The starting design is an antibody Fv modelled against SpoVG, a putative bacterial septation protein.

Target: MEITEVVVRPVEDEKLRAYVSLTIENALVIKDIKIVEGKNGLFVSMPSRRRKNGKYQDIAHPINSDFRKTIEDHIFNEYKKIMGDAHMAPRAASVESEHAYGEA

Starting design: VH: QVQLVQSGAEVKKPGASVKVSCKASGYTFIYFLMNWVRQAPGQGLEWMGWIFPDSGKTNYAQKVQGRVTMTADTSTSTAYMDLRSLRSDDTAVYYCARGPDPRYGYPGGLLAVWGQGTTVTVSS VL: DIVMTQTPLSLSVTPGQPASISCKSSQSVLYEGDVDDLYWYLQKPGQPPQLLIYEASNRASGVPDRFSGSGSGTDFTLKISRVEAEDVGIYYCMQDLEVPFTFGQGTKVEIK

Co-folded model of the target and the binder:
């Protein structure tokens, strides 16, 4: 399964670093992906919704670790290309955020 | 690191009220649900409800509906569980619990991180 | 309410031997054909519960690989490939598919 386009739109925010769109096989786009600053570095947040039980549930996500790594590598490579190595680390003594940005 | 630190043990008489606190640190308090779970002596775990600290929205288990109030103070990152009209069968250890984002490499679910517990004894 | 039923309720295991715990739910906990909202916790003596397995089969951070979860829908299993002294305690399964969130009765694991 081939990732054919990654679009990263950096933002100025405390924990949210960027919005991301990912295109698979020139046929399927996944929007509202985010790069988020956590305690142990940056992570990729998949689009999610709040369920009736109160939890956030990803509405699109990789189902195996190999493809998850592939997605993350493409996204982080594109972010690094735009922003540079200095932006790949957490800012100062930031508290890890596990919030999914884009919550309605 | 995420931590939940609860208030100390309480001894109460039937008909009284108890308010247990849960102070959160190591994460953005207002974005995650805080759950309350209790465990009677020698018994299993019983979910009591949750609060969403940002809005104050709550969801209570039917068994405690009408006797429980869950609140959150966002300025101190502290959740509270107030249980009224106490009965002897409310004797339990009361836990607060929170969940992180459930993606690969992180624990999932709403009950991933637990406080140390608060023992509440209701005796006549 | 979704009833979670564990078997056995008690297990006495020789150190280094395997252990297996069953959890059955009264209805499917598979959310939208995607993930099972099924979790395993260990409560060691005098401690709060700690997460072992999330979404039926994923080990939480720091959990040894001798712990494994399997199953889907209504039938789930926690396996410990080689029981060690620090594994003593009560194991609970839990569902968060819908409120109220419910736990199994617990399985007490001891070393004999």
């Amino acid at each position: 399964m081939e990732i054919t386009e990654v679009v990263v739109r950096p933002v100025e925010d405390e924990k949210l670093r960027a919005y991301v769109s990912l295109t698979i096989e020139n046929a399927l786009v996944i929007k509202d992906i985010k790069i988020v600053e956590g305690k142990n570095g940056l992570f990729v947040s998949m689009p999610s919704r709040r369920r009736k039980n109160g939890k956030y549930q990803d509405i699109a996500h990789p189902i195996n670790s190999d493809f998850r790594k592939t997605i993350e590598d493409h996204i982080f490579n594109e972010y690094k290309k735009i922003m540079g190595d200095a932006h790949m680390a957490p800012r100062a003594a930031s508290v890890e955020s596990e919030h999914a940005y884009g919550e309605a | 690191q995420v931590q939940l630190v609860q208030s100390g043990a309480e001894v109460k008489k039937p008909g009284a009220s108890v308010k247990v606190s849960c102070k959160a640190s190591g994460y953005t308090f207002i974005y995650f649900l805080m759950n309350w779970v209790r465990q009677a002596p020698g018994q299993g775990l019983e979910w009591m409800g949750w609060i969403f600290p940002d809005s104050g929205k709550t969801n209570y288990a039917q068994k405690v509906q009408g006797r429980v109030t869950m609140t959150a103070d966002t300025s101190t990152s502290t959740a509270y569980m107030d249980l009224r009209s106490l009965r002897s069968d409310d004797t339990a250890v009361y836990y607060c619990a929170r969940g992180p984002d459930p993606r690969y490499g992180y624990p999932g679910g709403l009950l991933a991180v637990w406080g140390q517990g608060t023992t509440v004894t209701v005796s006549s | 309410d979704i009833v979670m039923t564990q078997t056995p309720l008690s297990l006495s295991v020789t150190p280094g031997q395997p252990a297996s715990i069953s959890c059955k739910s009264s209805q499917s906990v598979l959310y939208e054909g995607d993930v099972d909202d099924l979790y395993w916790y260990l409560q060691k003596p005098g401690q709060p519960p700690q997460l072992l397995i999330y979404e039926a089969s994923n080990r939480a951070s720091g959990v040894p690989d001798r712990f494994s979860g399997s199953g889907s829908g209504t039938d789930f299993t926690l396996k410990i490939s080689r029981v060690e002294a620090e594994d003593v305690g009560i194991y609970y399964c839990m569902q968060d598919l819908e409120v109220p969130f419910t736990f199994g009765q617990g399985t007490k694991v001891e070393i004999k």

Binder residues are marked HC (heavy chain) or LC (light chain), and numbering is sequential along each chain. All structures and outcomes here are computed predictions, untested by experiment.

The Fv sits mainly on target residues R49 to Q57, two strand segments joined by a turn at N53. LC E32, D37 and D96 form salt bridges with target R49, R51 and K55, while HC W50 and the third LC loop surround the turn. Each round is compared with the best so far, the working design.

## Round 1

Q: HC Y27 has no steady target contact, and HC L110 packs against target K55. What does HC Y27F/L110I do?

A: The prediction is essentially unchanged, so neither swap is kept. HC I110 still meets target K55, suggesting either aliphatic shape serves. The pose shifts and adds contacts, including a salt bridge from HC R103 to target E14, without net benefit.

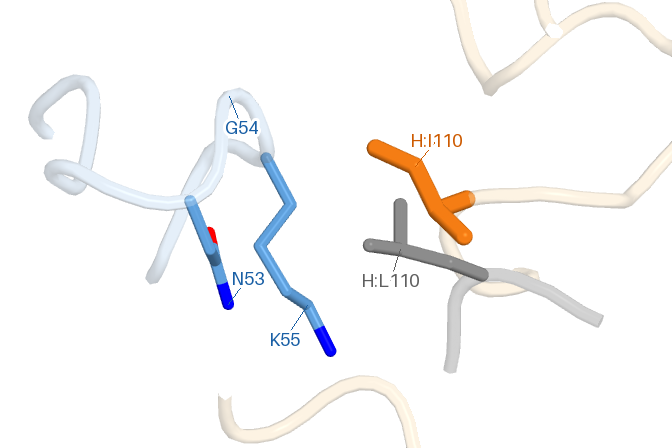
HC L110I beside target N53, G54 and K55, with the old side chain gray, the new orange and the target blue. The close-ups each come from a single predicted structure, whose polar contacts are dashed; the description keeps to bonds found in a majority of the models.

## Round 2

Q: HC R103 makes no lasting contact, while LC F101 rests on target N53. What about HC R103V with LC F101L?

A: The pair is predicted to destabilize the complex and is dropped. No reliable pose emerges. Losing the ring beside the turn may matter, but neither swap is isolated.

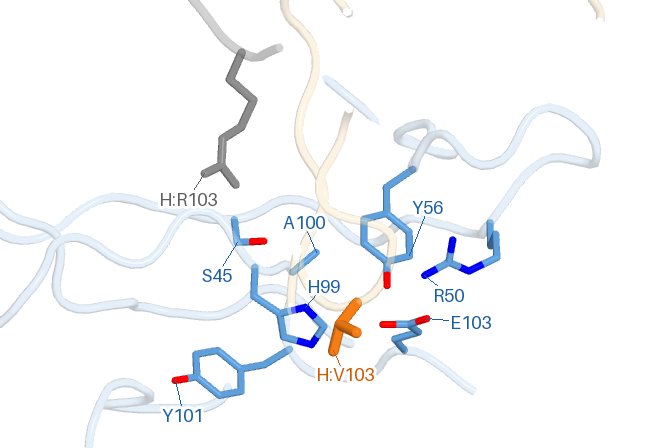
HC R103V, overlaid on the earlier pose, near target S45, R50 and Y56.

## Round 3

Q: HC G99, at the base of the third HC loop, has no steady target contact. How does HC G99L fare?

A: It is predicted to bind more tightly and becomes the working design. The leucine stays off the target, but in a shifted pose HC D101 reaches target K55 and Y56, and HC R103 reaches target Q57. LC D34 loses its hydrogen bond to target H61. Replacing flexible glycine may steady the loop.

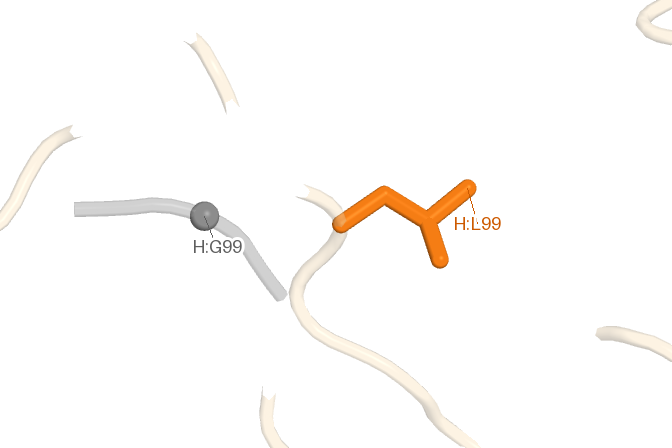
HC G99L, with no target residue close enough to draw.

## Round 4

Q: The backbone of LC L97 hydrogen-bonds to target R51 and N53. What happens with LC L97F?

A: Predicted affinity holds level, and leucine stays. The pose shifts, retaining only the bond to target R51. Because this position works through its backbone, a ring may add little.

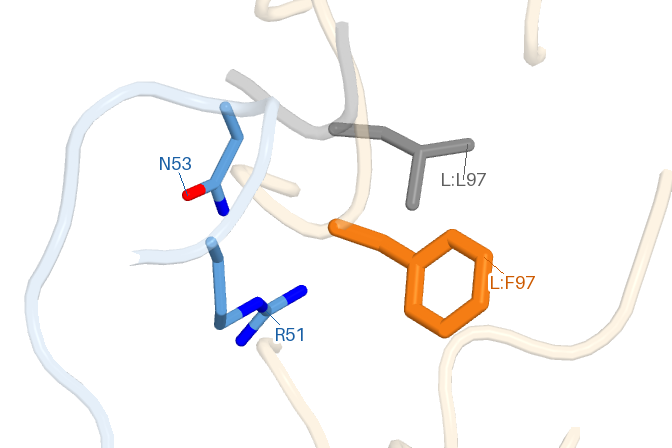
LC L97F beside target R51 and N53.

## Round 5

Q: HC P107 lies against target F43, and framework residue LC Y54 has no steady contact. What follows from HC P107K with LC Y54T?

A: The variant comes out behind in the prediction and is discarded. Its placement is uncertain. Flexible, charged lysine may suit a phenyl ring less than proline does, though the LC swap could contribute.

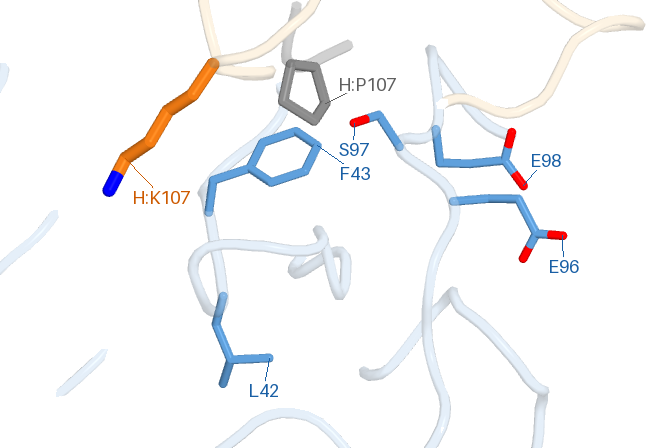
HC P107K near target L42, F43 and E98.

## Round 6

Q: LC Y31 hydrogen-bonds to target R49 and packs against target R51 and Q57. How does LC Y31D compare?

A: It is expected to reduce affinity, so tyrosine remains. The model finds no dependable pose. Although aspartate complements arginine's charge, it probably lacks the reach and broad surface of tyrosine.

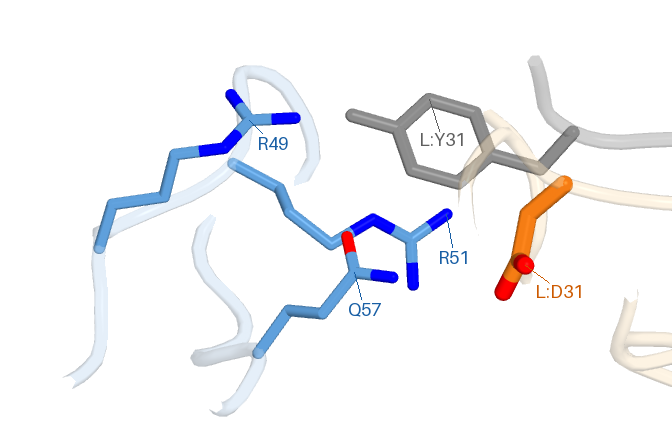
LC Y31D near target R49, R51 and Q57.

## Round 7

Q: HC P102 grazes target K55, and LC D34 brushes target Q57. What does HC P102S with LC D34E bring?

A: The pair is predicted to stabilize the complex and is carried forward. HC S102 lies lightly along target Y56 to D58, while LC E34 has no steady contact. As the pose shifts, HC T28 and Y31 gain hydrogen bonds to target K39 and E37, and HC D101 and R103 lose theirs to target Y56 and D58. Serine has the backbone NH that proline lacks, which could help it pair with the strand, but the credit cannot be divided.

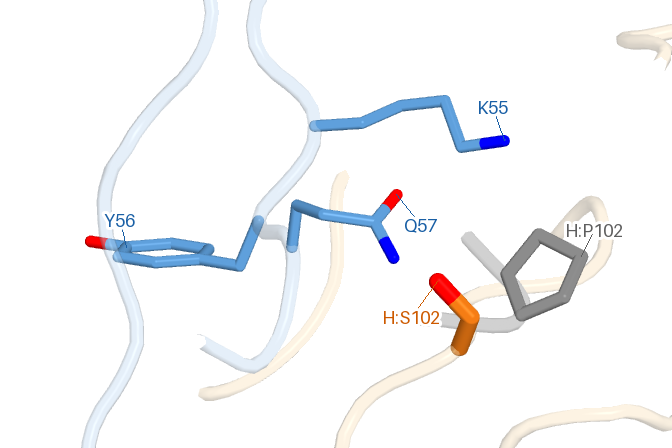
HC P102S beside target K55, Y56 and Q57.

## Round 8

Q: LC L97 still holds target R51 and N53 through its backbone. What about LC L97Y?

A: Weaker binding is predicted, and the swap is set aside. The bond to target N53 goes, as does LC F101's packing there. Since phenylalanine is tolerated, the extra hydroxyl may disturb the fit around the turn.

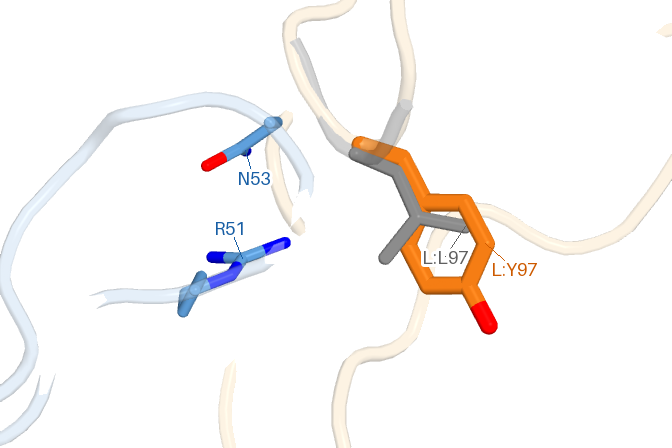
LC L97Y beside target R51 and N53.

## Round 9

Q: HC G109, in the third HC loop, has no steady target contact. What does HC G109A change?

A: This swap comes out ahead in the prediction and joins the working design. Alanine adds no contact, and the shifted pose loses the bonds to target K39 and E37 and HC Y31's packing on target F43. Contacts do not explain the gain; a stiffer loop might.

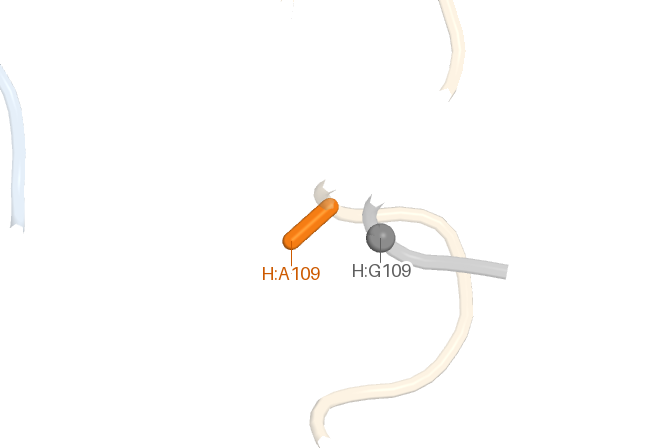
HC G109A, with no target residue within drawing range.

## Round 10

Q: HC D101 sits against target K55 and Y56. How does HC D101V do?

A: It is predicted to destabilize the complex severely and is dropped. Valine keeps only the contact with target K55. The pose shifts, HC S102 loses its backbone bond to target Y56, and HC K57 approaches the similarly charged target R50. Aspartate probably suits this positive patch and supports the strand pairing.

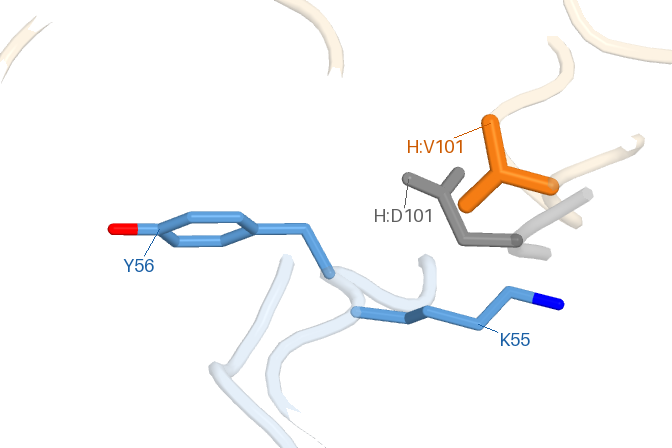
HC D101V beside target K55 and Y56.

## Round 11

Q: HC P107 rests on target F43. What happens with HC P107H?

A: A large loss of affinity is expected, so proline stays. No trustworthy pose is found. As with lysine, a larger, polar residue may sacrifice both compact packing and proline's restraint on the loop.

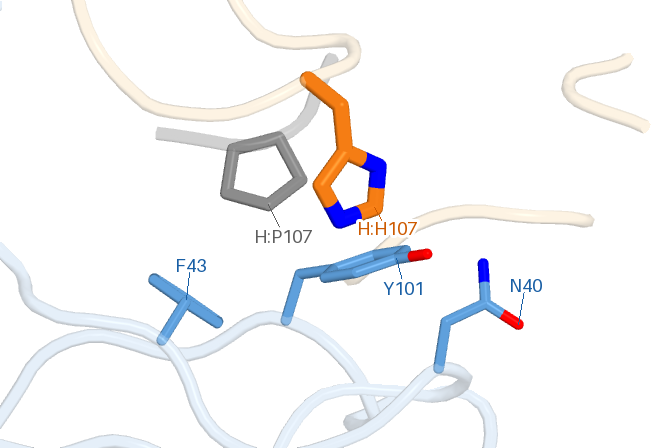
HC P107H, overlaid on the earlier pose, near target N40, F43 and Y101.

## Round 12

Q: HC Y31 packs against target Y101, near the target's C-terminus. How does HC Y31N fare?

A: It is expected to enhance affinity and is adopted. The pose shifts, and asparagine only skims target Y56. The old ring contact appears dispensable, but the contacts leave the gain unexplained.

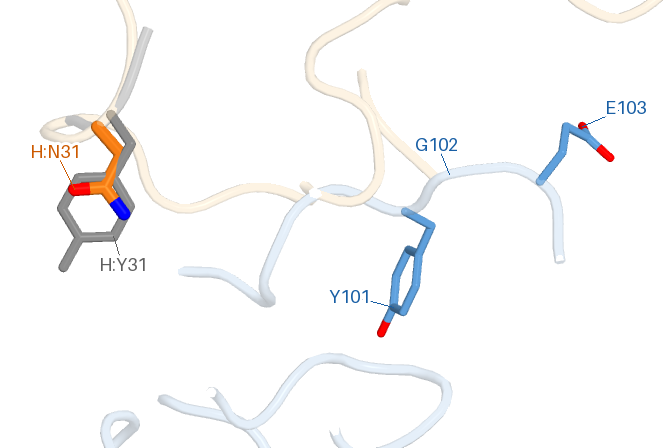
HC Y31N near target Y101, G102 and E103.

## Round 13

Q: HC F29 has no steady contact, while HC F52 packs against target R50 and Y56. What does HC F29Q/F52T do?

A: The pair falls far behind in the prediction and is not kept. Neither new residue holds the target, and the shifted pose loses HC D101's packing and HC S102's bond to target Y56. Threonine is probably too small to replace the ring, though HC F29Q could also unsettle its own loop.

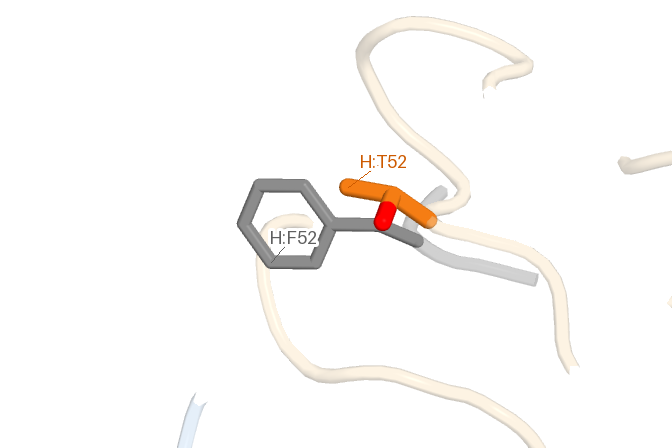
HC F52T, with the old binder overlaid on the new pose and no target residue close enough to draw.

## Round 14

Q: HC Y27 lacks steady contact, and LC L97 bonds to target R51 and N53. What about HC Y27N with LC L97I?

A: Binding is predicted to be much weaker, and both swaps are dropped. The Fv takes a different pose, with neither new residue engaged. Isoleucine's branching near the backbone may disrupt those bonds, but the HC swap could equally be responsible.

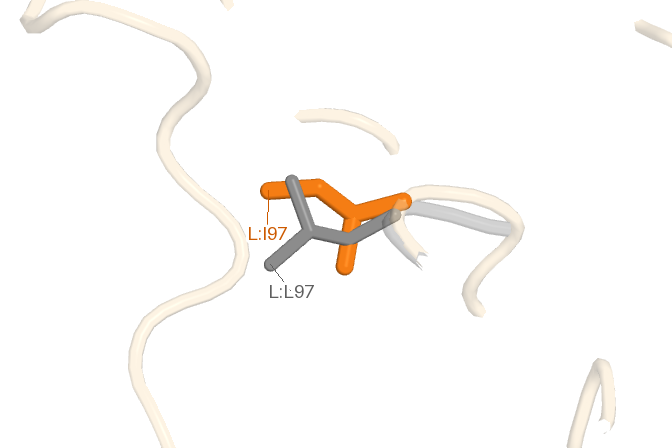
LC L97I, with the old binder overlaid on the new pose and no target residue nearby to draw.

## Round 15

Q: In the current working design, LC L97 retains its bonds to target R51 and N53. What does LC L97F do here?

A: The prediction barely moves, and leucine is retained. Both backbone bonds survive this time, so the ring seems tolerated without offering an advantage.

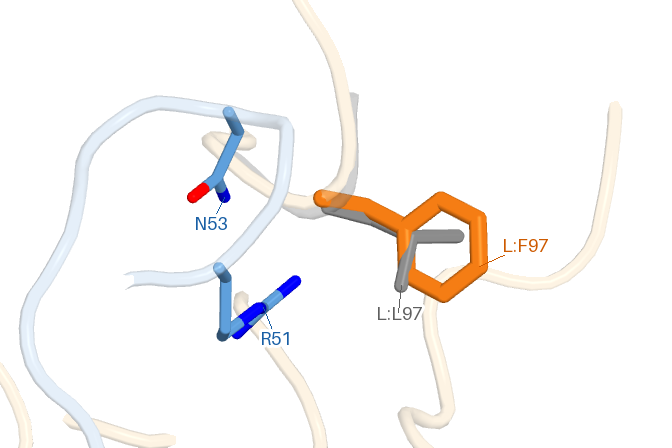
LC L97F next to target R51 and N53.

## Round 16

Q: HC Y106 packs against target F43, and LC L97 bonds to target R51 and N53. How does HC Y106N with LC L97F compare?

A: The pair is expected to reduce affinity sharply and is discarded. Both positions keep those contacts, but the pose shifts and HC L33 leaves target K55. Because LC L97F alone is neutral, HC Y106N is the likely cause: a small amide poorly replaces an aromatic face.

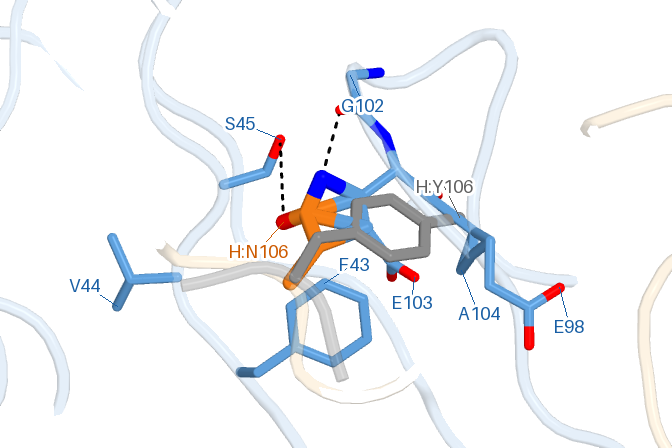
HC Y106N near target F43, V44 and S45.

## Round 17

Q: LC Y31 spans target R49, R51 and Q57. What happens with LC Y31I?

A: The variant is predicted to bind more weakly, so tyrosine stays. Isoleucine reaches only target R51, and HC L33 loses target K55 as the pose shifts. With aspartate also behind, this site seems to need both ring and hydroxyl.

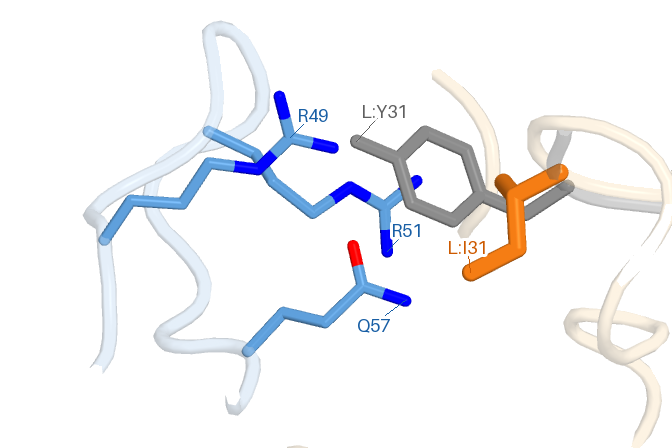
LC Y31I near target R49, R51 and Q57.

## The final design

The best design overall comes from round 12 and carries HC Y31N/G99L/P102S/G109A and LC D34E. It comes out far ahead of the start in the prediction, with a confidently modelled interface.

Final design: VH: QVQLVQSGAEVKKPGASVKVSCKASGYTFINFLMNWVRQAPGQGLEWMGWIFPDSGKTNYAQKVQGRVTMTADTSTSTAYMDLRSLRSDDTAVYYCARLPDSRYGYPGALLAVWGQGTTVTVSS VL: DIVMTQTPLSLSVTPGQPASISCKSSQSVLYEGEVDDLYWYLQKPGQPPQLLIYEASNRASGVPDRFSGSGSGTDFTLKISRVEAEDVGIYYCMQDLEVPFTFGQGTKVEIK

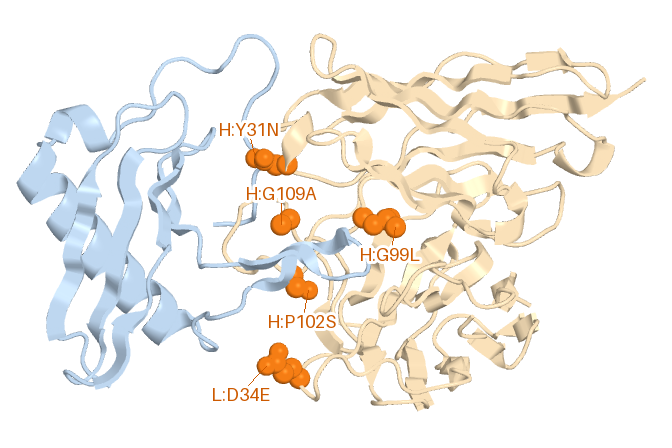
The whole final complex, with the target pale blue, the binder pale orange and changed side chains as orange spheres.

What does this target want? The predictions favor acidic side chains at LC E32, D37 and D96 facing target R49, R51 and K55, with HC D101 also beside that lysine. They favor aromatics at LC Y31, across target R49, R51 and Q57, and at HC F52, against target R50 and Y56. HC W50, LC F101 and the backbone of LC L97 hold the turn at target N53.

In the third HC loop, the predictions favor backbone bonds from HC S102 and Y104 along target Y56 to D58, tyrosine and proline at HC 106 and 107 against target F43, and leucine and alanine over glycine at HC 99 and 109. They argue against shrinking the interface rings, replacing HC D101 with a hydrophobic residue, putting a bulky polar residue at HC 107, or placing tyrosine at LC 97.